# Editing a nanobody against an iron-sulfur cluster assembly protein

The starting design was a nanobody of 113 residues, modelled against the exposed strands of an iron-sulfur cluster assembly protein from Methylobacteriaceae. Every structure and outcome here was computed, and none was measured in a laboratory. Numbering runs sequentially along each chain rather than by an antibody scheme.

Target sequence: MAITRDHVLKALSTVTVDRGGTTLPGSGRLSQVVIDAGGRVMFSISIDPSEAERFEPVRREAEGRVLALPGVSSVLASLTSERPNAPGPGAPRQS

Starting nanobody: QVQLQESGGGLVQAGGSLRLSCAASGNIASIAIMGWYRQAPGKEREFVAAINNSGRTMYADSVKGRFTISRDNAKNTVYLQMNSLKPEDTAVYYCASIDGKYWGQGTQVTVSS

Modelled complex:
Amino acid sequence: MAITRDHVLKALSTVTVDRGGTTLPGSGRLSQVVIDAGGRVMFSISIDPSEAERFEPVRREAEGRVLALPGVSSVLASLTSERPNAPGPGAPRQS
Amino acid sequence: QVQLQESGGGLVQAGGSLRLSCAASGNIASIAIMGWYRQAPGKEREFVAAINNSGRTMYADSVKGRFTISRDNAKNTVYLQMNSLKPEDTAVYYCASIDGKYWGQGTQVTVSS
């Protein structure tokens, strides 16, 4: 039974990034989620460096939620100062 | 904008070692997770190893214990040390950001029996 990006995104929707209840996927901070055939899951969370202490619990919770999914063997979540790409003029759409 | 270039591939006998390097033209320290993938002829590209910006690593089961990924942010370089090589490790090895934004052109590794 193969884990999908949709399964991972649903699990990550239970993780909030502020007291207002903004979900991790809804925050604009979540990278594309990468899953390989062995059940390894990787993603990153964009932050300002000044936010690192506040977001470490978020990163840990996100890893735990994904690791708990059936079919996931390991998870690597990371905090990064790299902003998710904003669309540029003419940026291609995903299909 | 980051451009990635692999080097260090070549022909090696089974049981041998190679060290692949991935030089970046941009600041690699801002890329949260870097990794290596490989693709043998007629097979799908497969994950080999990843390393995040805090030094945590992840390996495919087929290479665990034999390969070591590392990164040197000051040199803008990611390495893959490959020991105890087997013919089934023969492939083109690609350096990449795990999010798929940046990919190298690949370096051929050929392991003869």
């Amino acid at each position: 039974m193969a884990i999908t990006r949709d399964h991972v995104l649903k699990a990550l929707s239970t993780v909030t990034v502020d007291r207002g209840g903004t979900t991790l996927p809804g925050s604009g901070r979540l990278s594309q989620v990468v899953i390989d055939a062995g059940g390894r899951v990787m993603f990153s969370i964009s932050i300002d460096p000044s936010e690192a202490e506040r977001f470490e619990p978020v990163r840990r919770e996100a890893e735990g939620r994904v690791l708990a999914l059936p079919g996931v063997s390991s998870v690597l979540a990371s905090l990064t100062s790299e902003r998710p790409n904003a669309p540029g003029p003419g940026a291609p759409r995903q299909s | 904008q980051v451009q990635l270039q692999e080097s260090g591939g070549g022909l090696v006998q089974a049981g041998g070692s190679l060290r692949l390097s991935c030089a970046a033209s941009g600041n690699i320290a801002s890329i949260a997770i870097m990794g290596w993938y490989r693709q043998a002829p007629g097979k799908e590209r497969e994950f080999v190893a990843a390393i995040n910006n805090s030094g945590r690593t992840m390996y495919a089961d087929s290479v665990k214990g034999r390969f070591t990924i590392s990164r040197d942010n000051a040199k803008n370089t990611v390495y893959l040390q490959m020991n105890s090589l087997k013919p089934e490790d023969t492939a083109v090895y690609y350096c990449a950001s795990i999010d798929g934004k940046y990919w190298g052109q690949g370096t051929q590794v050929t392991v003869s029996s």

The binder's Ile33 (CDR1), Phe47 (framework), Met58 (CDR2) and Ile98 (CDR3) gathered around target Met42. Binder Asn52 lay against target Leu76 and Ser78, while binder Ser30, Ala32 and Asn53 followed the same strand toward target Thr80. Binder Arg56 formed a salt bridge with target Glu63, close to the like charge of target Arg59. This design served as the first lead.

## Candidate 1

With phenylalanine in place of Asn52 (CDR2) and asparagine in place of Lys101 (CDR3), the predicted complex appeared less stable than the current lead's. Asn52 had rested on target Leu76 and Ser78, while Lys101 had only grazed the target. The candidate could not be positioned reliably, leaving the cause uncertain, and both edits were dropped.

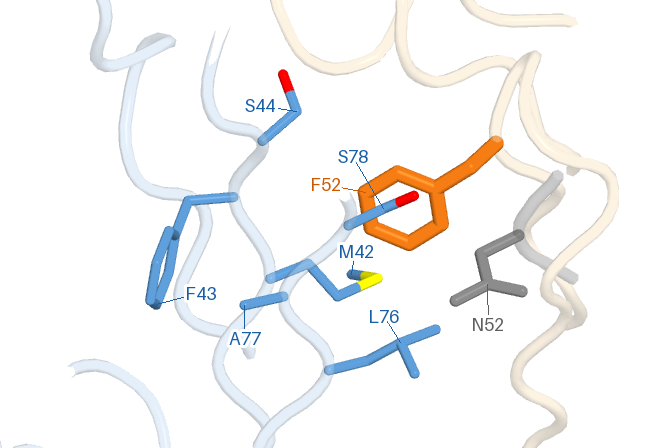
Phenylalanine in place of binder Asn52 near target Leu76 and Ser78, with the old side chain gray, the new one orange and target residues blue. The close-ups each come from a single predicted structure, whose polar contacts are dashed; the text counts only contacts that most of the models share.

## Candidate 2

Lysine in place of Ala32 and leucine in place of Ile33, both in CDR1, greatly reduced predicted engagement. Ala32 had touched target Thr80, and Ile33 had covered target Met42, Leu76 and Ser78. No dependable arrangement emerged. Either the long, charged lysine or leucine's different branching could have spoiled the fit, and neither was kept.

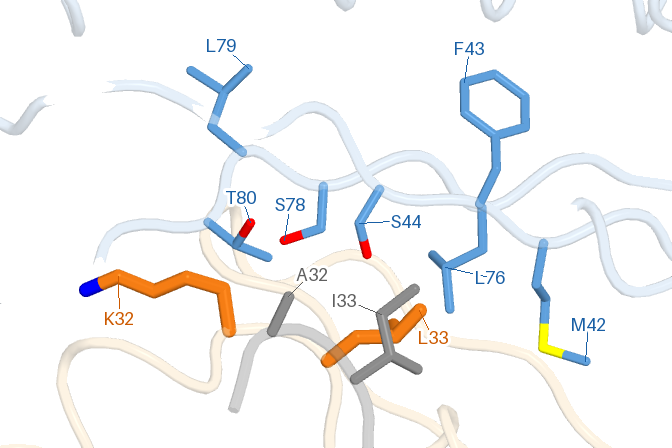
Lysine and leucine in place of binder Ala32 and Ile33, near target Met42, Leu76, Ser78 and Thr80.

## Candidate 3

Tyrosine in place of Ser30 (CDR1) gave predicted binding about equal to the current lead's. The serine's backbone had hydrogen-bonded to target Thr80, whereas tyrosine merely brushed target Glu82. A hydrogen bond to target Ser78 shifted from binder Asn53 to Asn52, and binder Ile33 lost touch with that serine. The ring seemed to find little to hold, and Ser30 stayed.

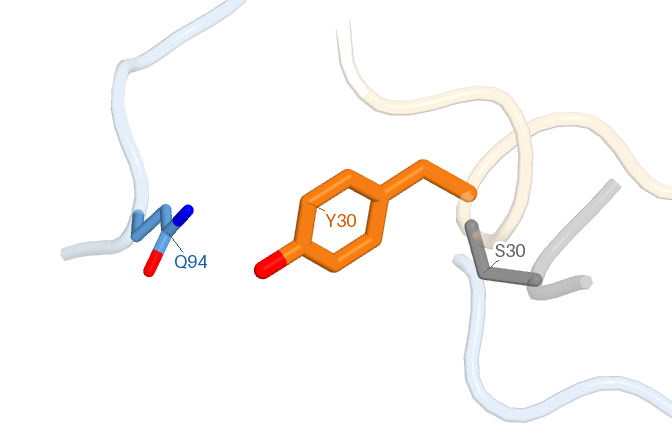
Tyrosine in place of binder Ser30, shown with target Gln94.

## Candidate 4

Carrying alanine in place of Ser54 (CDR2) and valine in place of Ile98 (CDR3), the modelled complex appeared more stable. Position 54 made no lasting contact in either form, and the smaller valine preserved the hydrophobic packing on target Val34 and Met42. Binder Asn52 took over from Asn53 in hydrogen-bonding to target Ser78. These contacts did not clearly explain the gain, but the pair became part of the current lead.

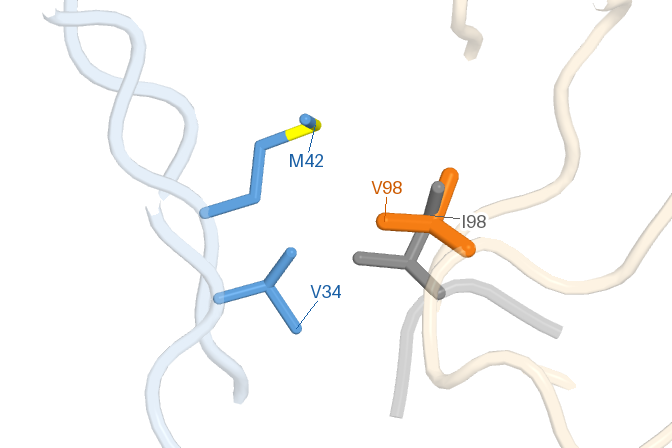
Valine in place of binder Ile98, beside target Val34 and Met42.

## Candidate 5

Aspartate in place of Asn52 improved predicted engagement and was carried forward. It retained the hydrogen bond and packing with target Ser78 but left target Leu76. Elsewhere, binder Tyr94 met target Pro92, and binder Asn53 lost its hydrogen bond to the backbone of target Leu79. A carboxylate accepts hydrogen bonds more strongly than an amide, which may have suited the serine's hydroxyl.

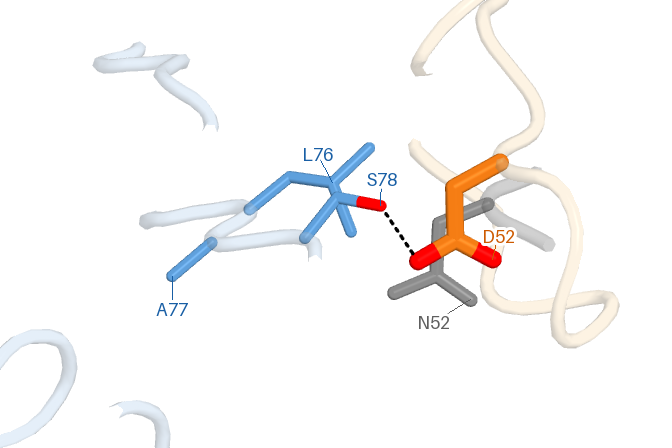
Aspartate in place of binder Asn52, beside target Leu76, Ala77 and Ser78.

## Candidate 6

Set against the current lead, tryptophan in place of Ile33 was far inferior in predicted binding. Isoleucine had fitted against target Met42, Leu76 and Ser78, but the new candidate found no convincing placement. The double ring was probably too bulky for this central spot, and isoleucine remained.

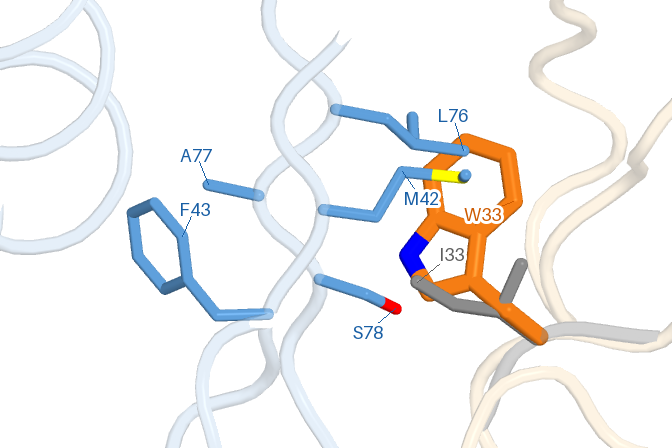
Tryptophan in place of binder Ile33, laid onto the earlier design's pose near target Met42, Leu76 and Ser78.

## Candidate 7

With leucine in place of Asp52 and phenylalanine in place of Gly100 (CDR3), the predicted complex appeared much less stable, and its geometry was uncertain. Leucine could not replace the aspartate's hydrogen bond to target Ser78. Gly100 had only skimmed target Gly90 and Ala91, but losing its flexibility might have disturbed the loop. The effects could not be separated, and both edits were discarded.

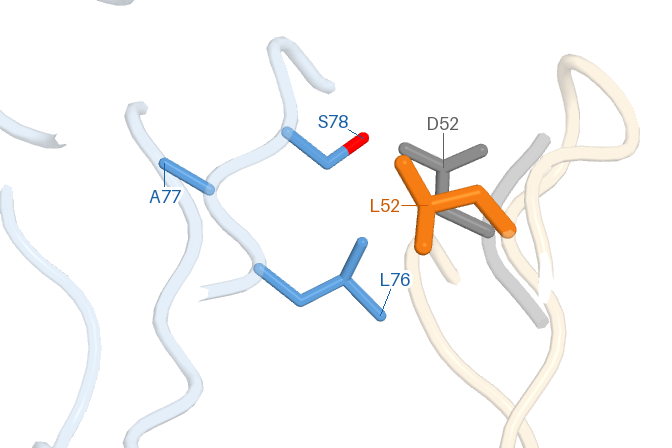
Leucine in place of binder Asp52, beside target Leu76, Ala77 and Ser78.

## Candidate 8

Arginine in place of Asp52 sharply reduced predicted engagement and was rejected. It packed on target Leu76 and Ser78, but lacked the hydrogen bond to Ser78 and brought positive charge near target Arg59. Binder Arg56 gained a hydrogen bond to the backbone of target Val75, while binder Ala32, Lys101 and Tyr102 lost contacts with target Glu82, Gly90 and Pro89, respectively. Repulsion and the missing bond to Ser78 plausibly outweighed the added packing.

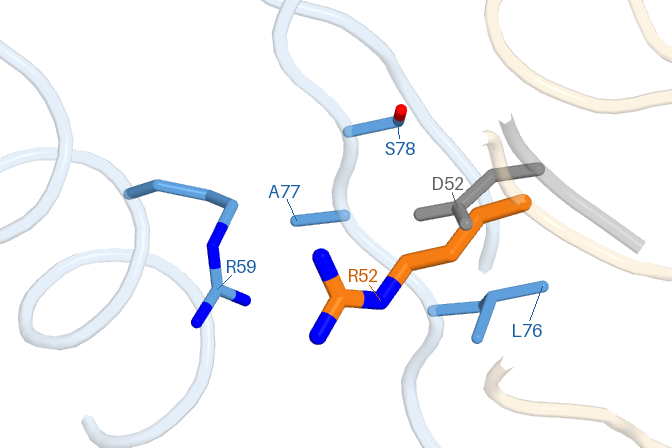
Arginine in place of binder Asp52, near target Arg59, Leu76 and Ser78.

## Candidate 9

Glutamate in place of Asp52, together with arginine in place of Lys101, gave predicted binding superior to the current lead's. The longer acid kept the hydrogen bond to target Ser78 and also reached target Leu76, which binder Ile33 and Arg56 no longer packed against. Lys101 had lain along target Ala86 to Gly88, with a backbone hydrogen bond to target Gly90; arginine instead formed a salt bridge with target Glu82. Either edit could have supplied the gain, and both entered the current lead.

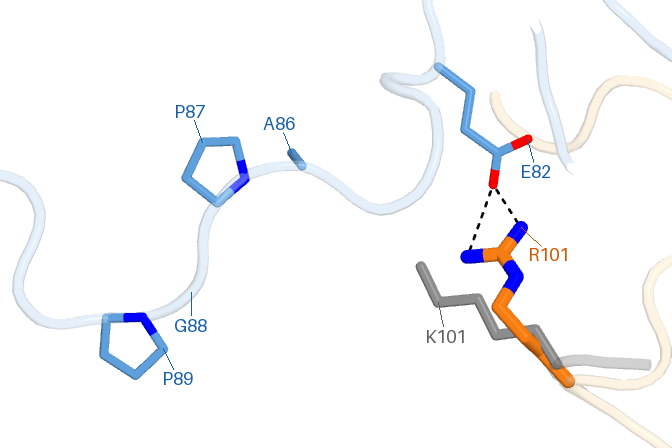
Arginine in place of binder Lys101, near target Glu82 and Ala86 to Pro89.

## Candidate 10

Carrying arginine in place of Ser30 and lysine in place of Arg56, the modelled complex appeared less stable. Position 30 went from glancing contact to a backbone hydrogen bond with target Thr80. Binder Arg56 had by now paired with target Glu56 and packed on target Arg59; lysine paired with target Glu63 and packed on target Leu76, still near Arg59's charge. Binder Ile33 also regained target Leu76. The contacts offered no clear reason for the decline, and the lead was unchanged.

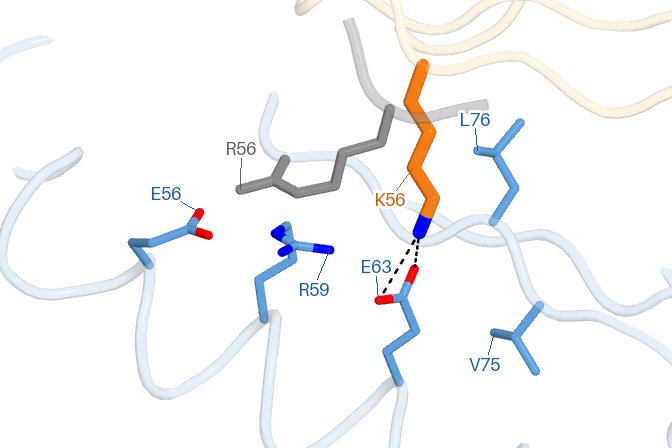
Lysine in place of binder Arg56, among target Glu56, Arg59, Glu63 and Leu76.

## Candidate 11

Tyrosine in place of Glu52 greatly reduced predicted engagement, leaving no trustworthy model of the complex. Although tyrosine can form hydrogen bonds, its rigid, uncharged ring probably could not reproduce glutamate's fit against target Leu76 and Ser78. Glutamate stayed.

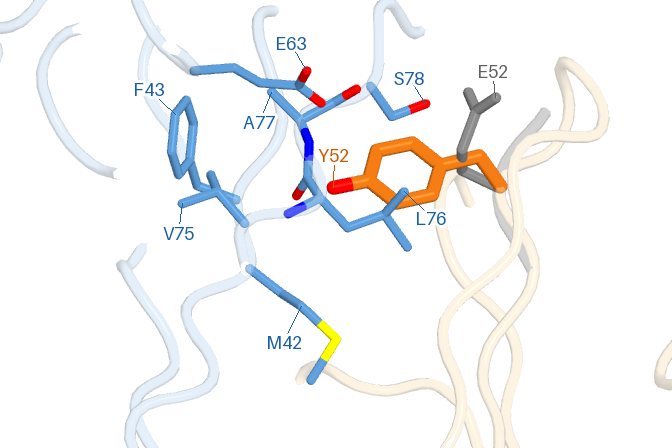
Tyrosine in place of binder Glu52, laid onto the earlier design's pose near target Leu76 and Ser78.

## Candidate 12

Serine in place of Ile33 was far inferior to the current lead in predicted binding and was dropped. Isoleucine had packed on target Met42 and Ser78, whereas serine made only faint contact with target Leu76 and Ser78. Binder Glu52 lost its hydrogen bond to target Ser78, though binder Asn53 gained one to target Thr80. The small polar side chain likely left a gap over the methionine.

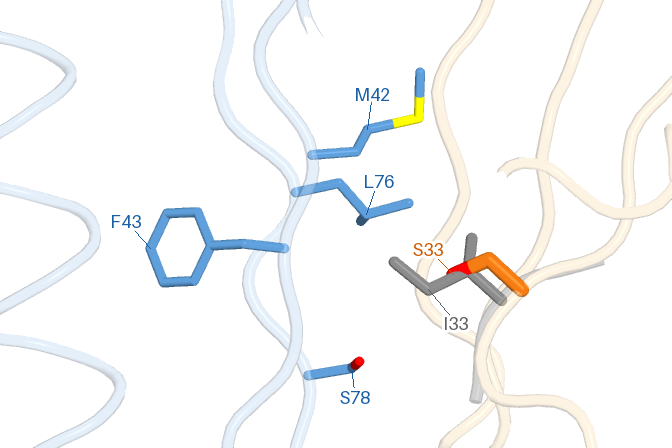
Serine in place of binder Ile33, near target Met42, Leu76 and Ser78.

## Candidate 13

With glutamine in place of Ala32 and tryptophan in place of Asn53, the predicted complex appeared less stable. Glutamine kept the packing on target Thr80 and hydrogen-bonded to it, but alanine's backbone bond to target Glu82 disappeared. Tryptophan hardly met the strand, forfeiting asparagine's hydrogen bond to the backbone of target Leu79. These losses may have outweighed relief of the repulsion between binder Asp99 and target Glu82. Neither edit was retained.

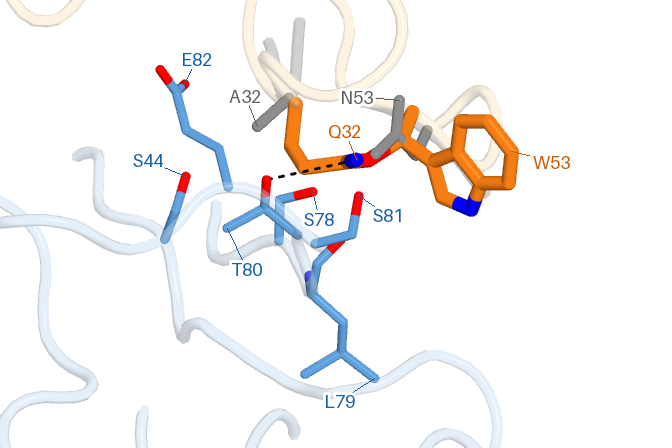
Glutamine and tryptophan in place of binder Ala32 and Asn53, along target Ser78 to Glu82.

## Candidate 14

Tyrosine in place of both Ala32 and Arg56 lowered predicted engagement steeply, and no reliable placement was found. A ring might have crowded target Thr80, where alanine had sat, while the other edit removed the charge that had paired with target Glu56. Neither could be blamed alone, and both were set aside.

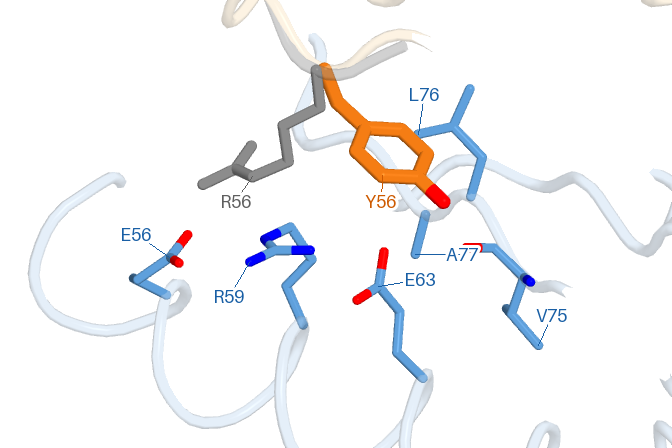
Tyrosine in place of binder Arg56, laid onto the earlier design's pose near target Glu56, Arg59 and Glu63.

## Candidate 15

Methionine in place of Ala50 (CDR2) gave far inferior predicted binding, with an ill-defined complex. Alanine had only lightly touched target Met42 and Leu76. That apparently did not mean there was room to fill, since a longer side chain could crowd the target or neighboring binder residues. Alanine was kept.

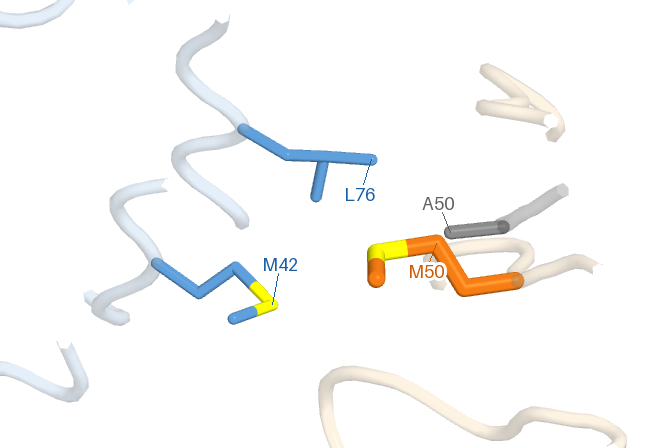
Methionine in place of binder Ala50, beside target Met42 and Leu76.

## Candidate 16

Carrying threonine in place of Ile33, the modelled complex appeared less stable, and the edit was dropped. Threonine no longer packed on target Met42 and only brushed target Leu76 and Ser78, while binder Glu52 again lost its hydrogen bond to that serine. The penalty was milder than with serine at position 33, perhaps because threonine retains some of isoleucine's branched shape.

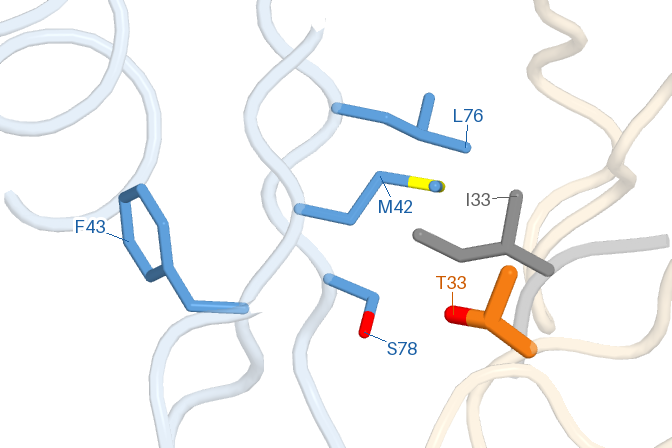
Threonine in place of binder Ile33, near target Met42, Leu76 and Ser78.

## The resulting design

Candidate 9 was the best overall, with a confidently modelled interface and predicted binding far better than the starting design's. It carried glutamate in place of Asn52, alanine in place of Ser54, valine in place of Ile98 and arginine in place of Lys101.

Final nanobody: QVQLQESGGGLVQAGGSLRLSCAASGNIASIAIMGWYRQAPGKEREFVAAIENAGRTMYADSVKGRFTISRDNAKNTVYLQMNSLKPEDTAVYYCASVDGRYWGQGTQVTVSS

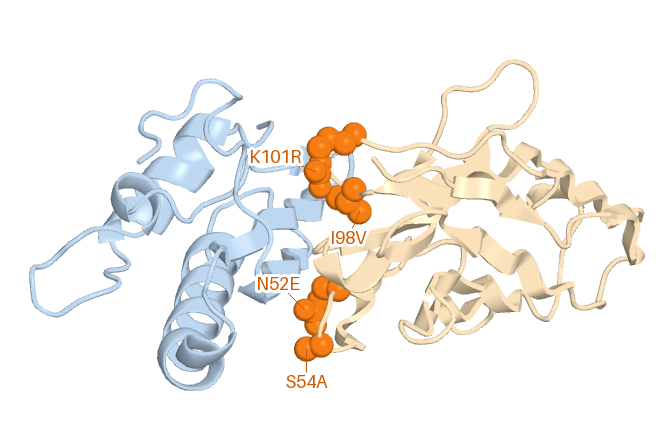
The whole final complex, with the target pale blue, the binder pale orange and side chains that differ from the start as orange spheres.

## What the target wants from a binder

The predictions favored closely fitted hydrophobic cover for target Met42, supplied by binder Ile33, Phe47, Met58 and Val98, although Phe47 and Met58 were never varied. Isoleucine suited position 33 better than larger or smaller, polar replacements, and position 50 did better with alanine than methionine.

Beside that patch, they favored an acid at binder position 52, hydrogen-bonded to target Ser78. Arginine and tyrosine fared poorly there, as did paired edits containing leucine or phenylalanine.

At the rim, the favored design used binder Ala32 against target Thr80, binder Asn53 against the backbone of target Leu79, and binder Arg56 and Arg101 opposite target Glu56 and Glu82. Those preferences were less certain because they came from paired edits. Overall, the predictions argued against adding bulk over the central strands, uncovering target Met42 or putting positive charge at binder position 52.